Reading the interface between a minibinder and a UPF0102 protein

The starting design is an 82-residue helical minibinder that rests mainly by its fifth helix on the target, UPF0102 protein HMPREF9334_00345 from Bacillota.

Starting design: REFNLKEFEKNFGFDVDDLVDDIKKEGLTIESLIKMDDNELDKVPQELMTQLLKIYFYYKKFNPNASIKDFLKYFRKYMRER

Target: MNNKHLGDRGESCAEEYLRRQGYRILMRNYRTKIGEIDLIADDHGTLVFIEVKTRSSVRYGVPAEAVNYKKRQKIIQTAYWYLYEQRRENTICRFDVLEVYAIGDSWNVHQIKGAFET

Backbone model:
Amino acid sequence: MNNKHLGDRGESCAEEYLRRQGYRILMRNYRTKIGEIDLIADDHGTLVFIEVKTRSSVRYGVPAEAVNYKKRQKIIQTAYWYLYEQRRENTICRFDVLEVYAIGDSWNVHQIKGAFET
Amino acid sequence: REFNLKEFEKNFGFDVDDLVDDIKKEGLTIESLIKMDDNELDKVPQELMTQLLKIYFYYKKFNPNASIKDFLKYFRKYMRER
């Protein structure tokens, strides 16, 4: 499975995981001129901006690589645009990373809530 | 505790002169942005608005009920007094 197909499956897996946790998915692949956000979800009134990182092995890239500063800034700025555009500037929000591990036929999700602060 | 734009510049490596130049490149001024209604603000290029929003959302940490216009009025005052 190439990286594009692995990433697409990982985002679908992350979405399904979040739905099982009671989240409502608001947007997939939200894209702007300055950046993109993999998933935007509602967690019981909190807006959650989600970066999905998919790996084909637990040992691949050990330890799991953090979202670098420039990537975080692009996600945050894209989230600010979303909040402004949706007129939700006063909504409580959070930034999460979902690590998806594709090991054989098993797909495991590790959610890191509040992975970065603004 | 009060928002301080000069501290924001230092702490976040942000250059307000670059922001002012970008505003001018769009044919705008801080004053014109203050006078815009919501429909006019929606037409401001996303790249410029995103720079304004970065400071604005930080400003809101110190001024939770502030609008973007409240921030722009603060920004105008800061630039006049600098």

In the middle of the interface, binder Met49, Leu53 and Phe57 cover a largely aromatic patch on a target helix, formed by Tyr80, Trp81, Leu83 and Tyr84. Binder Gln46 and Thr50 reach toward target Thr32 and Ile34, and binder Lys54 lies against target Gln77. Around the rim, binder Asp42, Lys60 and Lys61 make polar contacts. All structures and binding outcomes here come from computation, and none is measured.

In which direction does Leu53Arg push predicted binding? Downward. Binder Leu53 nestles among target Tyr80, Trp81 and Tyr84, and with arginine there the binder cannot be placed reliably. The likely difficulty is the cost of burying a long, charged side chain where a compact, oily one fits. The starting design remains the running best.

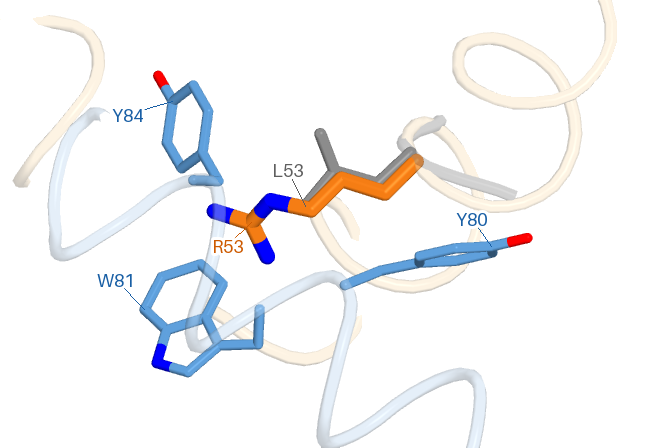
Leu53Arg is overlaid on the earlier pose, with the old side chain in gray, the new one in orange, and target Tyr80, Trp81 and Tyr84 in blue. Only one of the repeated predictions is pictured each time, with dashes for its possible hydrogen bonds; the text follows the consensus of the predictions, so the two can differ.

Might the Lys61Leu design be expected to bind the target more poorly? Yes, poorer binding is expected. Binder Lys61 donates a hydrogen bond to the backbone of target Thr118. Leucine has no donor on its side chain and finds no lasting contact in exchange, which suggests that the lysine's polar tip matters.

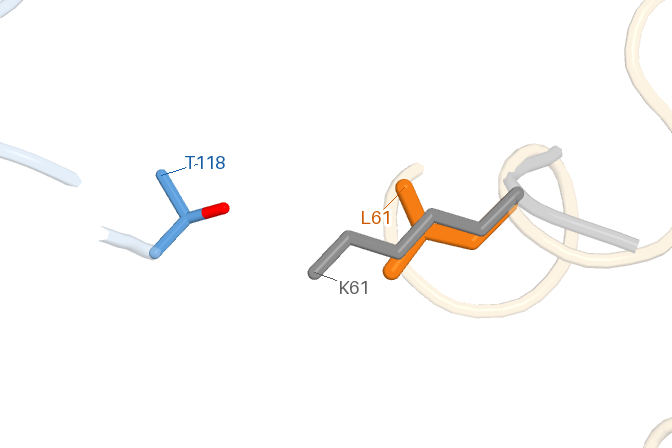
Lys61Leu is shown beside target Thr118.

Is the Lys61Tyr design a better binder than the running best? No, it is predicted to be a far poorer one. Tyrosine can donate a hydrogen bond, but its rigid ring may be unable to follow lysine's path to target Thr118. No trustworthy bound arrangement emerges, so this explanation is tentative.

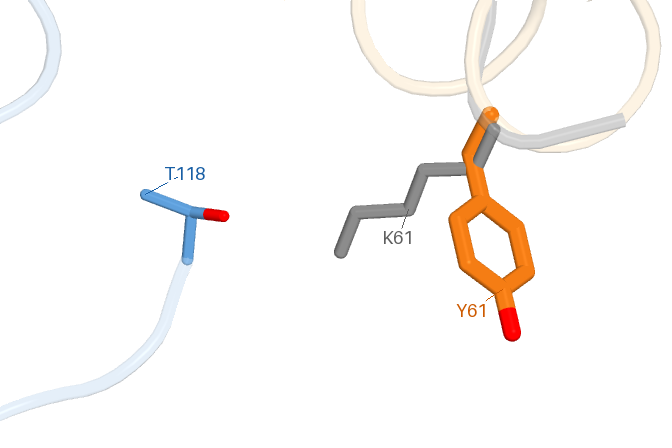
Lys61Tyr is overlaid on the earlier pose beside target Thr118.

Does Lys60Ser improve binding, or is it a liability? It is a large liability in the prediction. Binder Lys60 leans on target Glu89 and hydrogen bonds to Asn90, both in a loop. Serine is probably too short to reach them and brings no charge to complement the glutamate, though the position of the edited binder is uncertain.

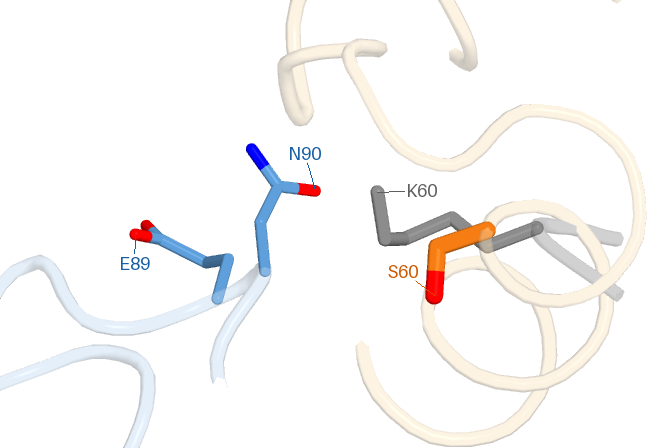
Lys60Ser is shown with target Glu89 and Asn90.

Where does Lys61Met belong: stronger binder, weaker binder, or no change? Weaker binder, as computed. Methionine keeps much of lysine's length and flexibility, yet it loses the hydrogen bond to target Thr118 and settles on nothing else. A similar shape seems insufficient without the charged amino group.

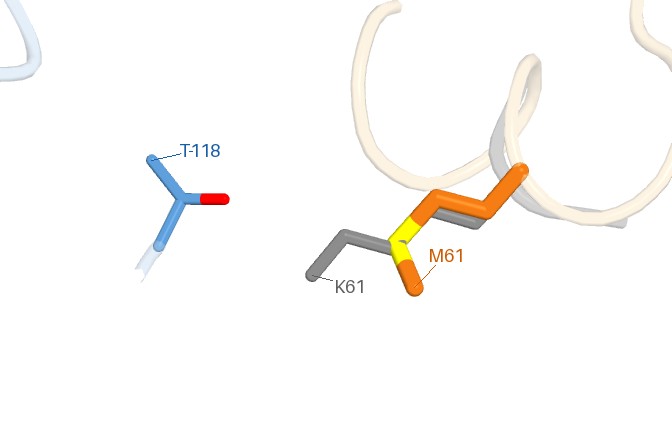
Lys61Met is shown beside target Thr118.

Which way does Asp42Glu move modelled binding? Nowhere; it stays about level. Binder Asp42, on the fourth helix, forms a salt bridge with target Arg87, whereas the longer glutamate holds no consistent contact. The bridge therefore appears to contribute little, as is common for charge pairs exposed to water. The edit is not kept.

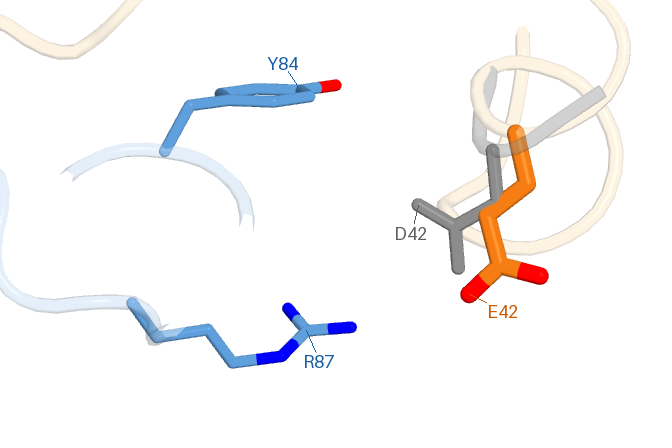
Asp42Glu is shown with target Tyr84 and Arg87.

Should the Phe57His design be expected to bind more poorly? Yes, weaker binding is predicted. Binder Phe57 spans target Tyr80, Leu83 and Glu89, while histidine retains only Tyr80. Contacts appear elsewhere, including hydrogen bonds from binder Lys54 to target Gln73 and from binder Lys60 to the backbone of target Glu89. They apparently cannot make up for a smaller, more polar ring on this patch.

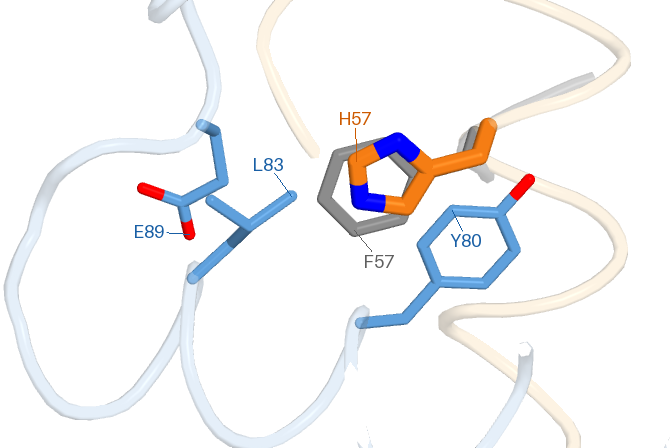
Phe57His is shown with target Tyr80, Leu83 and Glu89.

Is the design carrying Met49Tyr and Thr50Leu a better binder than the running best? No, it is computed to be poorer. Binder Tyr49 covers target Trp81 and Tyr84, as methionine does. Binder Leu50 keeps threonine's contact with target Ile34, adds Trp81, and meets Gln77 through a backbone hydrogen bond instead of packing. Binder Gln46 and Glu47 pick up target Lys33, while the salt bridge to target Arg87 disappears. These contacts do not readily explain the decline, and neither edit can be blamed alone.

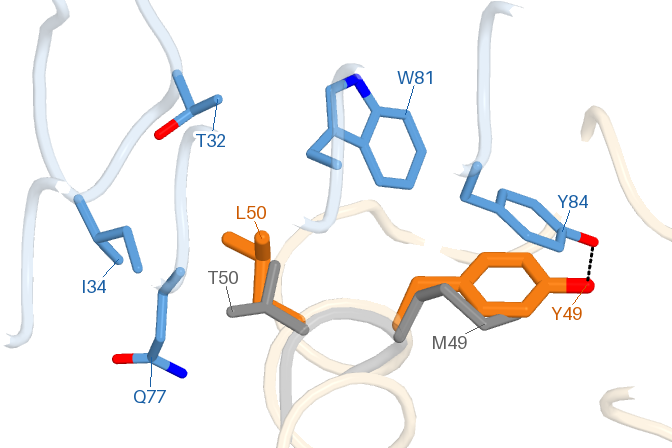
Met49Tyr and Thr50Leu are shown with target Thr32, Ile34, Gln77, Trp81 and Tyr84.

Does Phe57Ala help binding, or is it a liability? It is predicted to be a severe liability. Alanine removes the ring that lies across target Tyr80, Leu83 and Glu89, and the binder no longer takes up a dependable position. Together with the histidine result, this suggests that binder position 57 needs a broad nonpolar surface.

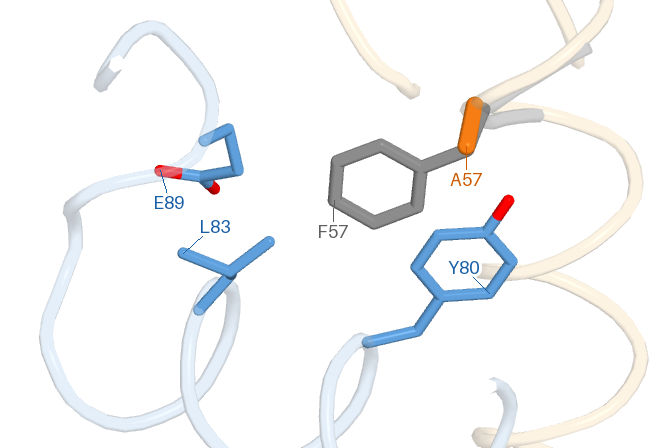
Phe57Ala is overlaid on the earlier pose with target Tyr80, Leu83 and Glu89.

Which bin fits Asp42Lys: stronger binder, weaker binder, or no change? Stronger binder, by prediction. Reversing the charge gives up the salt bridge to target Arg87, and the lysine finds no regular partner, so direct contacts do not explain the gain. Glutamate also loses the bridge but brings no benefit, which points tentatively to a longer-range effect of charge. This design becomes the running best, and Asp42Lys is carried forward.

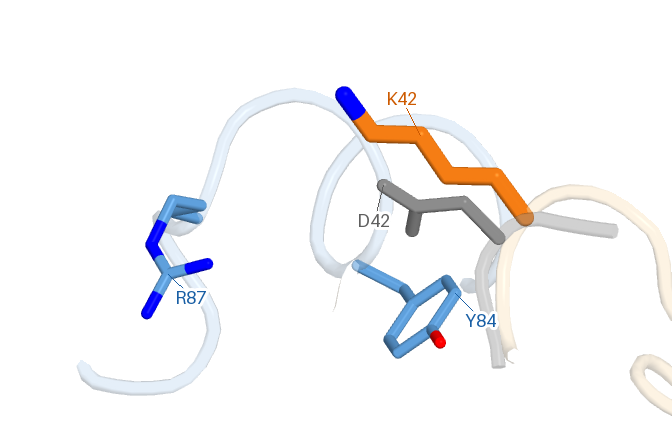
Asp42Lys is shown with target Tyr84 and Arg87.

In which direction do Asn11Lys and Lys54His together push predicted binding? Upward. Binder Asn11, on the first helix, has no stable contact, but lysine there forms a salt bridge with target Glu117 and a backbone hydrogen bond to Tyr69. Binder Lys54 only grazes target Gln73, Gln77 and Tyr80 in the running best, whereas histidine sits against Gln77 and Tyr80 and hydrogen bonds to Gln77, as suits a polar ring. Binder Phe12 also engages target Gln73, and binder Lys60 trades packing on target Glu89 for a hydrogen bond to its backbone. The credit cannot be divided between the edits, and both enter the running best.

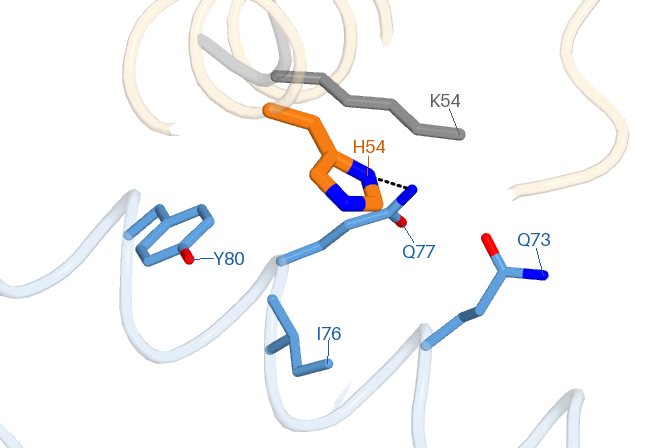
Lys54His is shown with target Gln73, Ile76, Gln77 and Tyr80.

Might the Thr50Gly design be expected to bind more poorly? No; it is predicted to bind better. Binder Thr50 rests on target Ile34, while glycine only brushes Ile34 and Gln77. Elsewhere, binder Lys42 now lies against target Trp81 and Tyr84, and binder Phe12 gains a backbone hydrogen bond to target Tyr69. Binder Gln46 loses its bond to target Thr32, and binder Lys61 its packing against target Thr118. Glycine usually destabilizes a helix, but removing the side chain may let the surrounding surfaces settle together. The edit joins the running best.

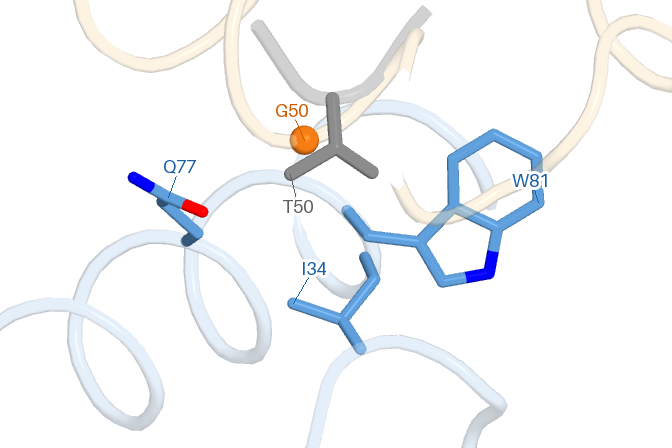
Thr50Gly is shown with target Ile34, Gln77 and Trp81.

Do Phe14Tyr and Lys60Phe make a better binder than the running best? No, the modelled binding is poorer. Binder Phe14, in a loop, scarcely reaches target Gln73 and Gln77. Tyrosine adds a hydrogen bond to Gln77, but binder His54 loses its hold on that same residue, and binder Lys42 leaves target Trp81. Binder Phe60 gives up lysine's hydrogen bonds to target Glu89 and Asn90 and merely skims Asn90. Either competition for Gln77 or the lost loop bonds could be responsible.

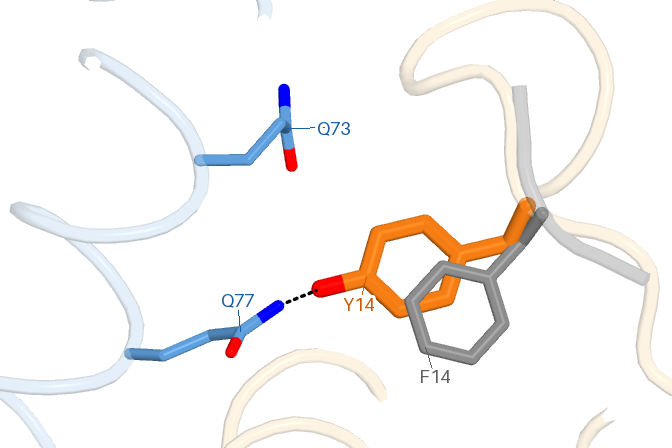
Phe14Tyr is shown with target Gln73 and Gln77.

Does pairing His54Asn with Lys61Ser improve binding, or is it a liability? It is a large computed liability. Binder His54 fits against target Ile76, Gln77 and Tyr80 and hydrogen bonds to Gln77, while asparagine keeps only the packing on Gln77. Serine at binder position 61 loses the hydrogen bonds to target Thr118. Binder Phe12 also comes away from Thr118, and binder Lys60 reverts to packing on target Glu89. Two anchors seem to loosen at once, and their separate costs are unknown.

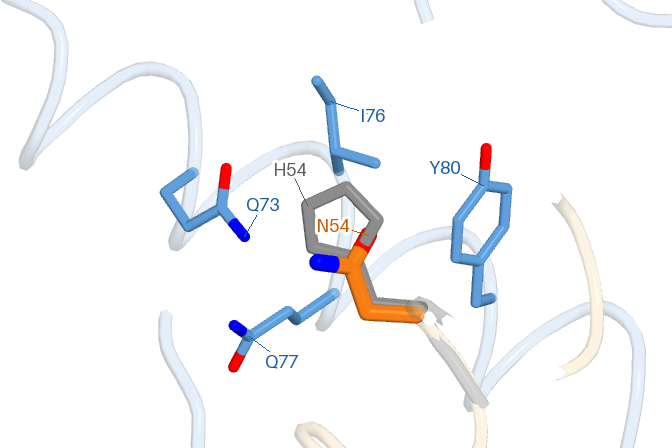
His54Asn is shown with target Gln73, Ile76, Gln77 and Tyr80.

How does Phe12Tyr sort: stronger binder, weaker binder, or no change? Essentially no change is predicted. Both residues make backbone hydrogen bonds to target Tyr69 and Gln73. The tyrosine packs against Gln73 instead of Thr118 and bonds to the Thr118 backbone, while binder Lys61 loses a hydrogen bond to that threonine. The gains and losses may cancel, and the running best keeps Phe12.

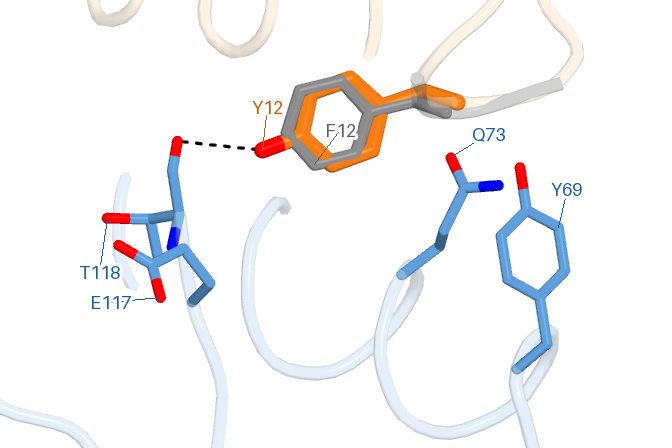
Phe12Tyr is shown with target Tyr69, Gln73, Glu117 and Thr118.

In which direction does Phe12Leu push expected binding? Nowhere; it stays roughly put. Leucine makes only a glancing contact with target Tyr69, giving up phenylalanine's backbone hydrogen bonds and its packing against target Thr118. The contacts do not explain so even a result, though it suggests that binder position 12 bears little load. The edit is not kept.

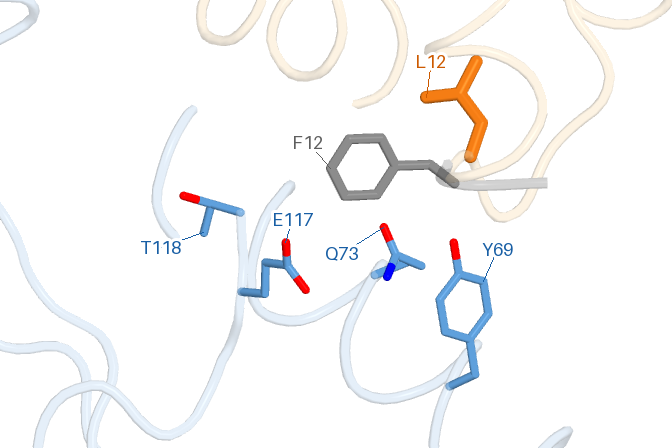
Phe12Leu is shown with target Tyr69, Gln73, Glu117 and Thr118.

The best design overall carries Asn11Lys, Asp42Lys, Thr50Gly and Lys54His. It is predicted to bind far better than the starting design, and its interface is modelled with confidence.

Best design: REFNLKEFEKKFGFDVDDLVDDIKKEGLTIESLIKMDDNELKKVPQELMGQLLHIYFYYKKFNPNASIKDFLKYFRKYMRER

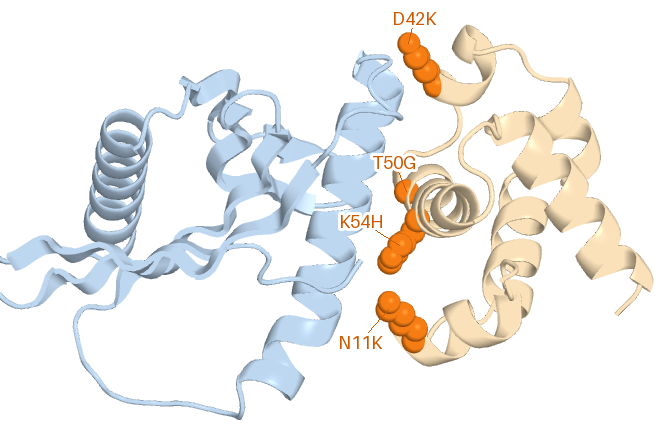
The whole final complex is shown with the target in pale blue, the binder in pale orange, and the side chains that differ from the start as orange spheres.

Against this target, the predictions favor a nonpolar center flanked by polar anchors. Binder Leu53 and Phe57 cover the patch around target Tyr80, with Met49 alongside on target Trp81. Histidine at binder position 54 offers both packing and a hydrogen bond to target Gln77, although its benefit is seen only together with Lys11. Binder positions 60 and 61 favor lysine, whose long chain carries a hydrogen bond donor to target Glu89 and Asn90 from one position and to Thr118 from the other.

Elsewhere on the binder, the predictions prefer glycine to threonine at position 50 and lysine to either acidic residue at position 42, even with target Arg87 nearby. Position 12 accepts phenylalanine, tyrosine or leucine. The edits they disfavor are arginine at position 53, a smaller or more polar side chain at position 57, and uncharged replacements for the lysines at positions 60 and 61.